User: The target is a bacterial hydrogenase maturation protease: MSDSDVRPIVIGLGNPILTDDAIGWRVADVVRNALAPDLQVDIVQVCLGGLSLAEMLVDYHRAIIIDAIMTRDGQPGTVYHLHLTDLPGTLNSASAHDTNLTTALNALRRLGAVVPADGAIEFVAIEAQDVLTFSETCTPAVEASIPSAANTVLRLLGGDSSAS

The starting binder is a nanobody: QVQLVESGGGLVQPGGSLRLSCAASGFTLSDHLMSWVRQAPGEGFEWVSSITVNGNTFDGDSAKGRFTTSRDDAKNTLYLQMSNLQPEDTGVYYCATEELIGPRQVEISWGQGTQVTVSS

Backbone model:
């Protein structure tokens, strides 16, 4: 490939029947429907973690992961923009996805796989209130955050075109 | 201070139309994503529709084909044009905007809501 026309991947993480744990899927749907027709982006929704998630990043140079987060004092519905390197400074309280991803990426790199650099892996994280109750609808604050989270992803996808 | 004031709600018959307004103060509405969210009696909140800084709209499933979100930048006002209203559209409709609370953190600010009642 002599062309640097490499598309990013957007991954909506979560479980669509566990209330706020559906947020990644909900936001990914909004992003998919709102993309400009000529913007080349792969968008997937999965309930994965660890090595399985890291394997989805193989042969991508940039990734945006949309996920629920629960922090000690966070307000439900708060939208965060984070890099993979920011996650150790943001204490995990309920997201198992984060604890395995860095290890899995390092293992893949040692095996010769091409994955995005840590600084090119970004998260749009939404502070969840309830990820345990069976429900297909989010809590009020998280429901209201969907368009803001989607807009954040869209800005990231369209905000830096100077590399082209 | 960010403030959002909804108006235009009321009682309509099934099949009717309403236009909701949301007057914004303390910020420039066109610099932010703006949203409509509703809560029906006995149900959770449901995102209805949003408009981006660039003027593109995102619609939730319930709004598709019936509701149109727009804004008037000169009046700093958001609108929701609702048509073919049905009893299940009854609820309190809220205007919401994102509010920057840190360099990489956004919270949602809400208005007080306006009641829409669809009843024969």
């Amino acid at each position: 490939m002599s062309d640097s026309d490499v598309r990013p991947i957007v991954i909506g993480l979560g479980n669509p029947i566990l209330t706020d744990d559906a947020i990644g899927w909900r936001v990914a749907d909004v992003v998919r429907n709102a993309l400009a027709p000529d913007l080349q982006v792969d968008i997937v929704q999965v309930c994965l973690g660890g090595l399985s998630l890291a394997e989805m990043l193989v042969d991508y140079h940039r990734a945006i992961i949309i996920d629920a987060i629960m922090t000690r004092d966070g307000q439900p519905g708060t939208v965060y923009h984070l890099h993979l390197t920011d996650l150790p400074g943001t204490l995990n309280s309920a997201s198992a996805h984060d604890t395995n991803l860095t290890t899995a990426l390092n293992a893949l790199r040692r095996l010769g796989a091409v994955v995005p650099a840590d600084g090119a892996i970004e998260f749009v994280a939404i502070e969840a209130q309830d990820v345990l109750t069976f429900s297909e609808t989010c809590t009020p604050a998280v429901e209201a955050s969907i368009p803001s989270a989607a807009n954040t992803v869209l800005r990231l996808l369209g905000g830096d075109s100077s590399a082209s | 201070q960010v403030q959002l004031v909804e108006s235009g709600g009321g009682l309509v018959q099934p099949g009717g139309s309403l236009r909701l307004s949301c007057a914004a103060s303390g910020f420039t509405l066109s610099d932010h994503l703006m949203s409509w969210v509703r809560q029906a009696p006995g149900e959770g909140f449901e995102w209805v529709s949003s408009i981006t800084v660039n003027g593109n709209t995102f619609d939730g499933d319930s709004a598709k084909g019936r509701f149109t979100t727009s804004r008037d930048d000169a009046k700093n006002t958001l609108y929701l044009q609702m048509s073919n209203l049905q009893p299940e559209d009854t609820g309190v409709y809220y205007c919401a905007t994102e509010e920057l609370i840190g360099p990489r953190q956004v919270e949602i600010s809400w208005g007080q809501g306006t009641q829409v009642t669809v009843s024969s």

Where do they meet?

Advisor: The site combines a target strand spanning G77 to H81 with a helical surface that includes V30, P140, A144, P147 and S148. The nanobody's CDR3 runs along the strand, while its framework, CDR1 and CDR2 cover the helices. Numbering is sequential along each chain and follows no antibody scheme. However plausible, these structures and binding effects are predictions, not measurements.

User: What does the mutation R104V in CDR3 do?

Advisor: It underperforms the starting sequence in silico. R104 lies against target H81 and pairs with its backbone, while also forming a hydrogen bond to H83 and a salt bridge to D86. Valine cannot supply those polar side-chain contacts, but the variant has no reliable pose, so the cause is uncertain. Arginine stays.

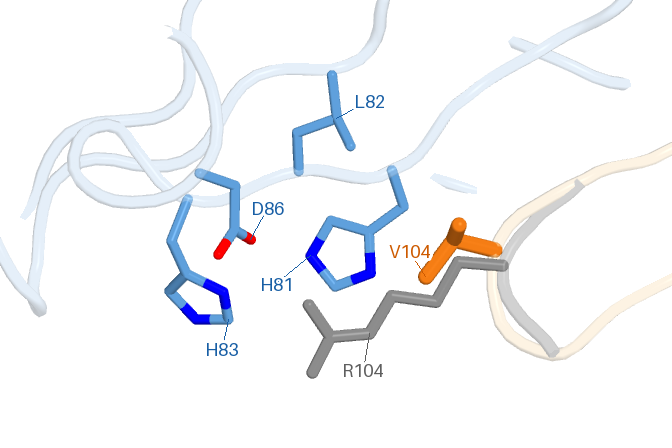
R104V beside target H81, H83 and D86, with the old side chain gray, the new one orange and target residues blue. The close-ups each come from a single predicted structure, whose polar contacts are dashed; the text goes by what most predictions agree on, which may be fewer bonds.

User: What about S35R in CDR1?

Advisor: It is computed to be unfavorable and is dropped. The small serine only grazes target P147. No dependable complex emerges with arginine, whose long, charged side chain may be hard to accommodate against the helix.

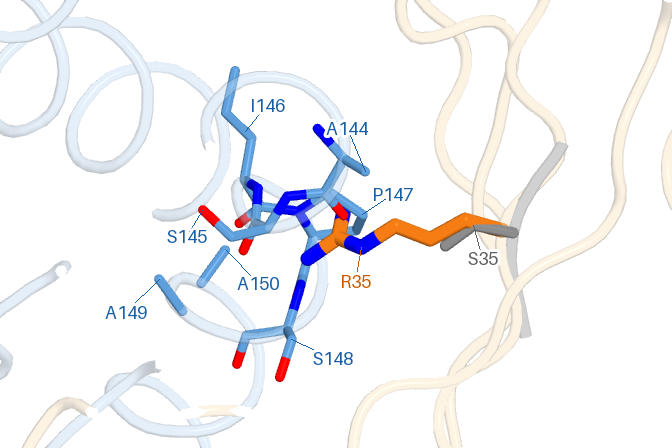
S35R laid onto the earlier design's pose, beside target A144 through A150.

User: And L33F, in the same loop?

Advisor: This mutation underperforms in silico, so leucine remains. L33 rests on target P147 and S148, whereas the phenylalanine variant cannot be placed with confidence. Both side chains are hydrophobic, which suggests that the ring's size or shape is the difficulty.

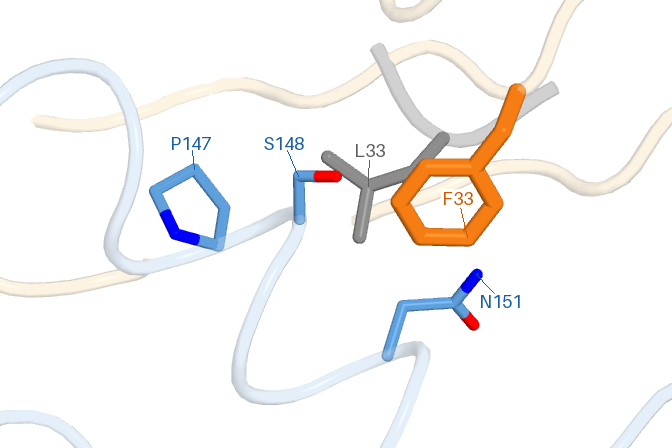
L33F with target P147, S148 and N151.

User: How does R104G fare?

Advisor: It outperforms the start in silico and becomes the parent sequence, the design on which further mutations are made. Glycine gives up arginine's side-chain contacts with target H81, H83 and D86, yet keeps the backbone hydrogen bond to H81. Elsewhere, binder F58 trades target L154 for P147, binder W110 gains target P140, and binder W47 loses target I146.

The salt bridge thus appears dispensable. Glycine's backbone freedom may let the loop settle more comfortably, something valine would not offer.

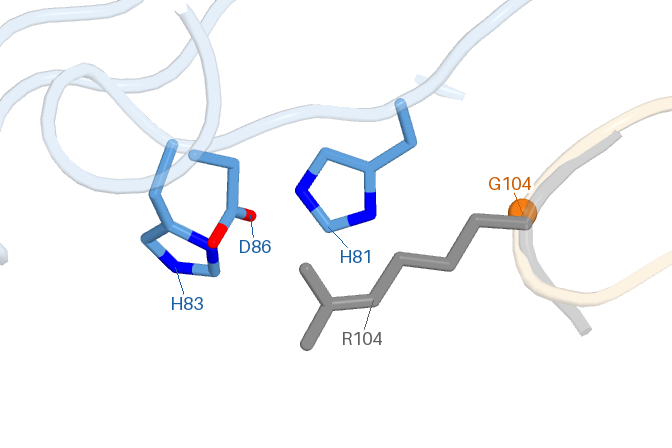
R104G with target H81, H83 and D86.

User: What happens with E107L in CDR3?

Advisor: It comes out about level with the parent sequence in silico and is not adopted. Leucine lies against target Q75 and T78 just as glutamate does, so making this contact hydrophobic brings no apparent benefit.

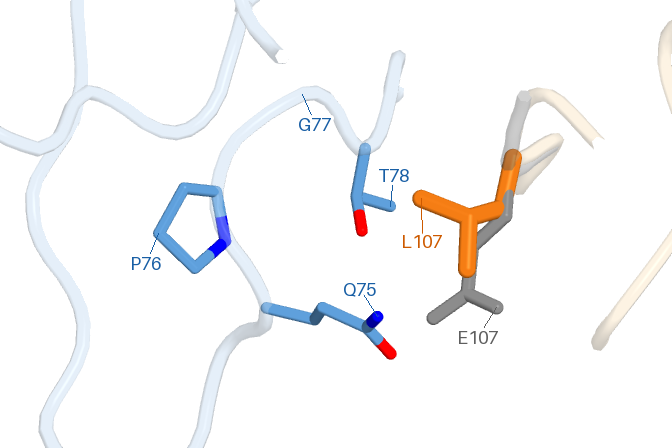
E107L beside target Q75 through T78.

User: This round tries L33I. What is the result?

Advisor: It is computed to be strongly unfavorable, and leucine is retained. In the parent sequence, L33 touches target P147, S148 and N151; with isoleucine, no trustworthy pose is found. The two are isomers, so the likely issue is shape: isoleucine branches right next to the backbone, at the beta carbon, while leucine branches one carbon farther out.

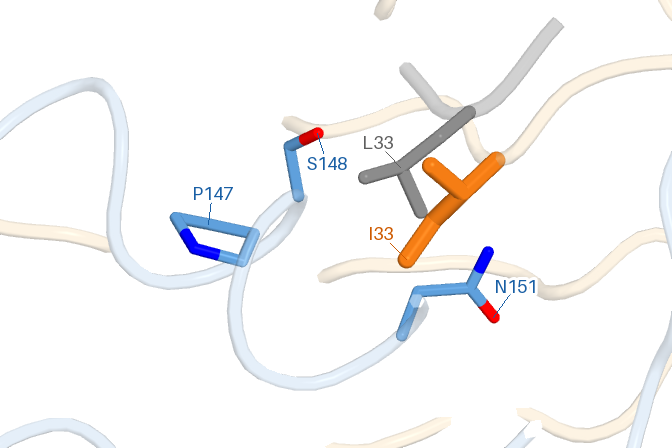
L33I with target P147, S148 and N151.

User: And V106D in CDR3?

Advisor: It underperforms by a wide margin in silico and is discarded. V106 makes both a backbone hydrogen bond and a nonpolar contact with target V79. The aspartate variant's placement is uncertain, but stripping water from a charge to set it against valine would plausibly be costly.

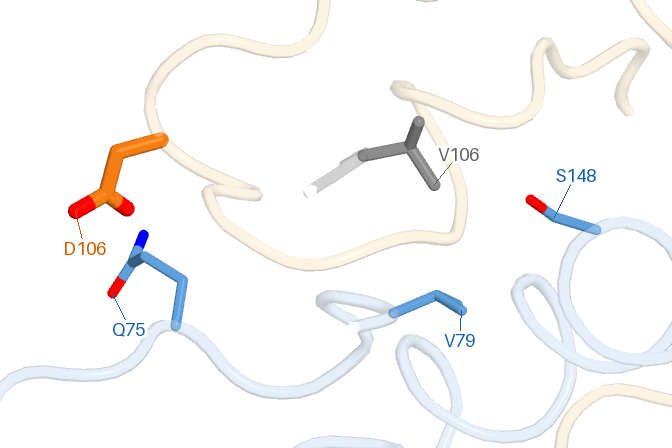
V106D laid onto the earlier design's pose, with target Q75, V79 and S148.

User: What does E107Q do?

Advisor: This mutation is computed to be favorable and joins R104G in the parent sequence. Glutamine preserves the contacts with target Q75 and T78 and adds a hydrogen bond to T78. Its amide has glutamate's reach but can donate hydrogen bonds as well as accept them. Since leucine also removes the charge without helping, the new bond is the likelier source of the gain.

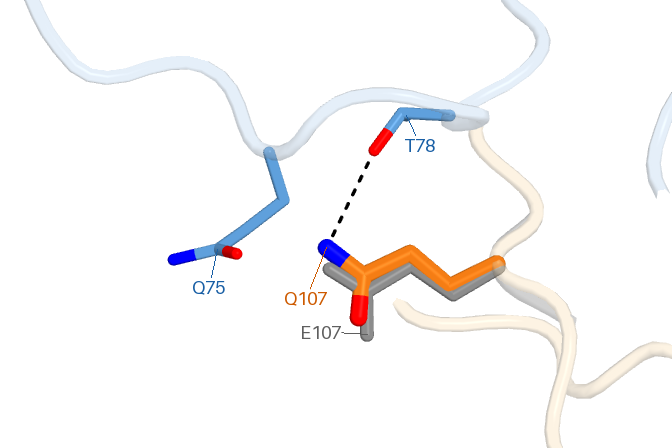
E107Q with target Q75 and T78.

User: How about F58T in CDR2?

Advisor: It underperforms heavily in silico and is set aside. In the parent sequence, F58 covers target V30 and P147, a nonpolar patch spanning two helices. The variant yields no convincing complex, perhaps because threonine is too short and polar to cover that surface.

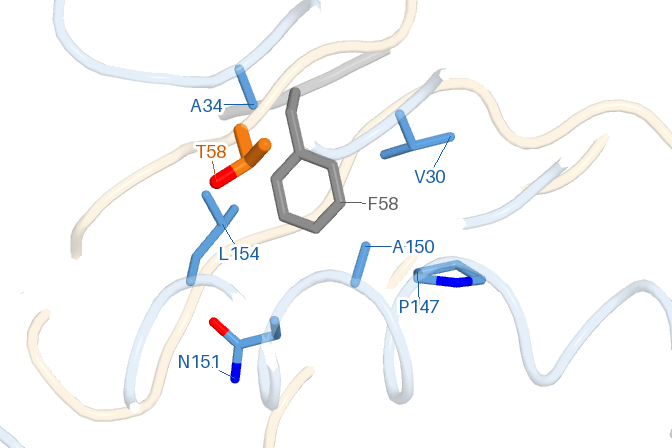
F58T with target V30, A34, P147 and L154.

User: And S50V, also in CDR2?

Advisor: The computed effect is strongly unfavorable, so serine stays. S50 only brushes target P147, while valine makes fuller contact and binder W47 regains target I146. These added contacts do not explain the result, and they show that more contact need not mean a better design.

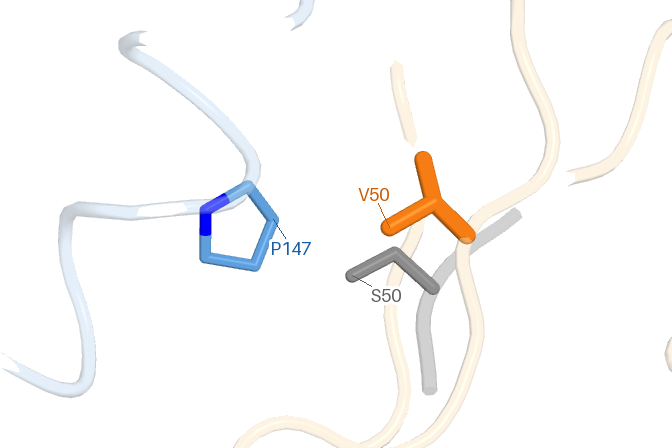
S50V beside target P147.

User: What comes of L33Y?

Advisor: Tyrosine greatly underperforms leucine in silico and is rejected. Leucine's fit against target P147, S148 and N151 gives way to a complex too uncertain to interpret. Taken with phenylalanine and isoleucine, this suggests a spot that accommodates neither an aromatic ring nor branching near the backbone.

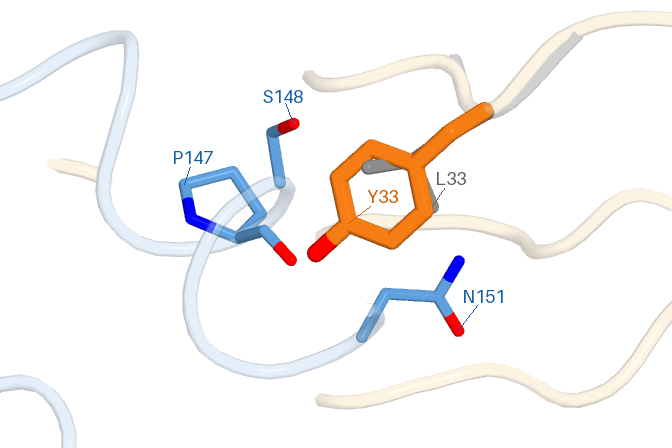
L33Y laid onto the earlier design's pose, with target P147, S148 and N151.

User: How does a round with S50N go?

Advisor: It is computed to be unfavorable, leaving the parent sequence unchanged. Asparagine sits more fully against target P147 than serine does, and binder S35 also closes on that proline, but binder L33 loses target S148. As both polar asparagine and nonpolar valine do worse, extra bulk at position 50 may be the shared problem.

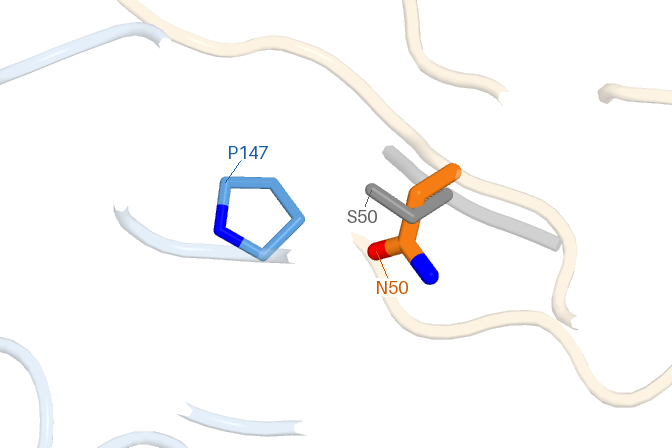
S50N beside target P147.

User: What about F58L?

Advisor: It outperforms the parent sequence in silico and is carried forward with R104G and E107Q. Leucine keeps the contact with target P147 but lets go of V30. Binder W47 regains target I146 and binder S50 settles onto P147, while binder L33 loses target S148.

A smaller hydrophobic side chain may let its neighbors approach the helix while still providing cover that threonine cannot. The W47 contact alone is unlikely to account for the gain, since it also appears with S50V.

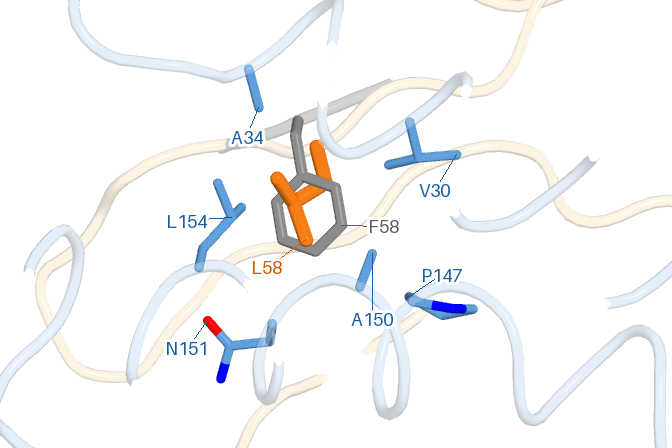
F58L with target V30, A34, P147 and L154.

User: And E98D in CDR3?

Advisor: It is computed to be roughly neutral, and glutamate is kept. E98 forms a hydrogen bond to target S148, which the shorter aspartate scarcely reaches. Binder V106 also loses its packing against target V79. Neither loss registers much here, suggesting that the bond to S148 contributes little.

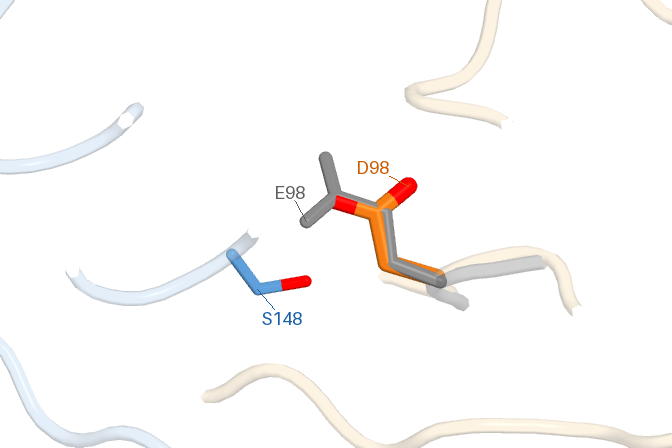
E98D beside target S148.

User: What is the effect of V106P?

Advisor: It underperforms sharply in silico, so valine remains. Proline touches target T78 in place of V79, and it lacks the backbone NH that strand pairing relies on. The hydrogen bond to V79 disappears, as does the one between binder G104 and target H81. Binder V37 and S50 also lose target A144 and P147, respectively, although binder L58 gains target V30. The disruption seems to spread from the strand to the helices.

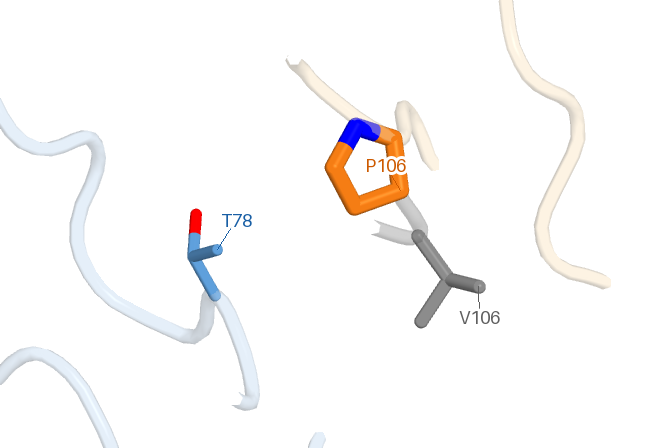
V106P beside target T78, with the old binder laid onto the new pose.

User: How does G104I do?

Advisor: This one is computed to be highly unfavorable, and glycine stays. Isoleucine leans on target Y80 but forfeits the backbone bond to H81. Along the loop, binder V106 loses its packing on target V79, and binder Q107 loses both its contact with target Q75 and its hydrogen bond to T78. Valine also does poorly at position 104, whereas the larger arginine permits backbone pairing, so beta branching is a more likely obstacle than size alone.

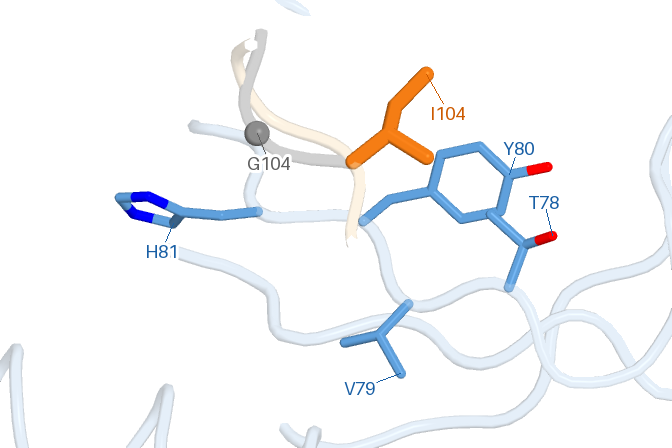
G104I beside target T78 through H81.

User: And S35I?

Advisor: It performs about the same as the parent sequence in silico and is not taken up. Isoleucine rests on target P147, which serine hardly reaches. Binder L33 and E98 gain packing against target S148, and binder L58 against target N151, with no net benefit. Position 35 apparently has room for a moderate hydrophobic side chain, though arginine suits it poorly.

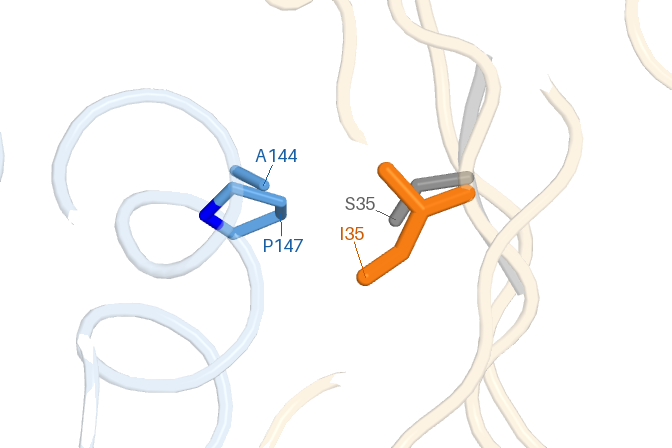
S35I with target A144 and P147.

User: Which design is best overall?

Advisor: The one carrying F58L, R104G and E107Q: QVQLVESGGGLVQPGGSLRLSCAASGFTLSDHLMSWVRQAPGEGFEWVSSITVNGNTLDGDSAKGRFTTSRDDAKNTLYLQMSNLQPEDTGVYYCATEELIGPGQVQISWGQGTQVTVSS

It far outperforms the starting nanobody in silico, and its interface is predicted with confidence.

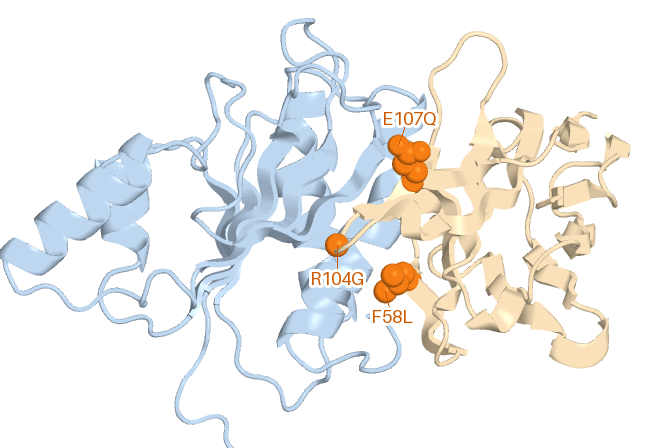
The final complex, with the target pale blue, the binder pale orange and the side chains changed by F58L, R104G and E107Q as orange spheres.

User: So what does this target want from a binder?

Advisor: Along the strand, the predictions favor a CDR3 whose backbone pairs with target V79 and H81. That goes best with a flexible glycine at binder position 104, a nonpolar valine at 106, and a glutamine at 107 that hydrogen-bonds to target T78. They disfavor valine or isoleucine at 104, and aspartate or proline at 106.

Around target P147, they favor closely fitted hydrophobic cover, with leucines at binder positions 33 and 58 and a small serine at 50. The choices to avoid are aromatics or isoleucine at 33, threonine at 58, valine or asparagine at 50, and arginine at 35. Isoleucine at 35 and aspartate at 98 are tolerated.

Binder V37, F45, W47, I108 and W110 complete the modelled hydrophobic face over target P140 to P147, though no mutation tests them. Overall, the predictions favor intact backbone pairing and well-matched side-chain shape over simply adding contacts.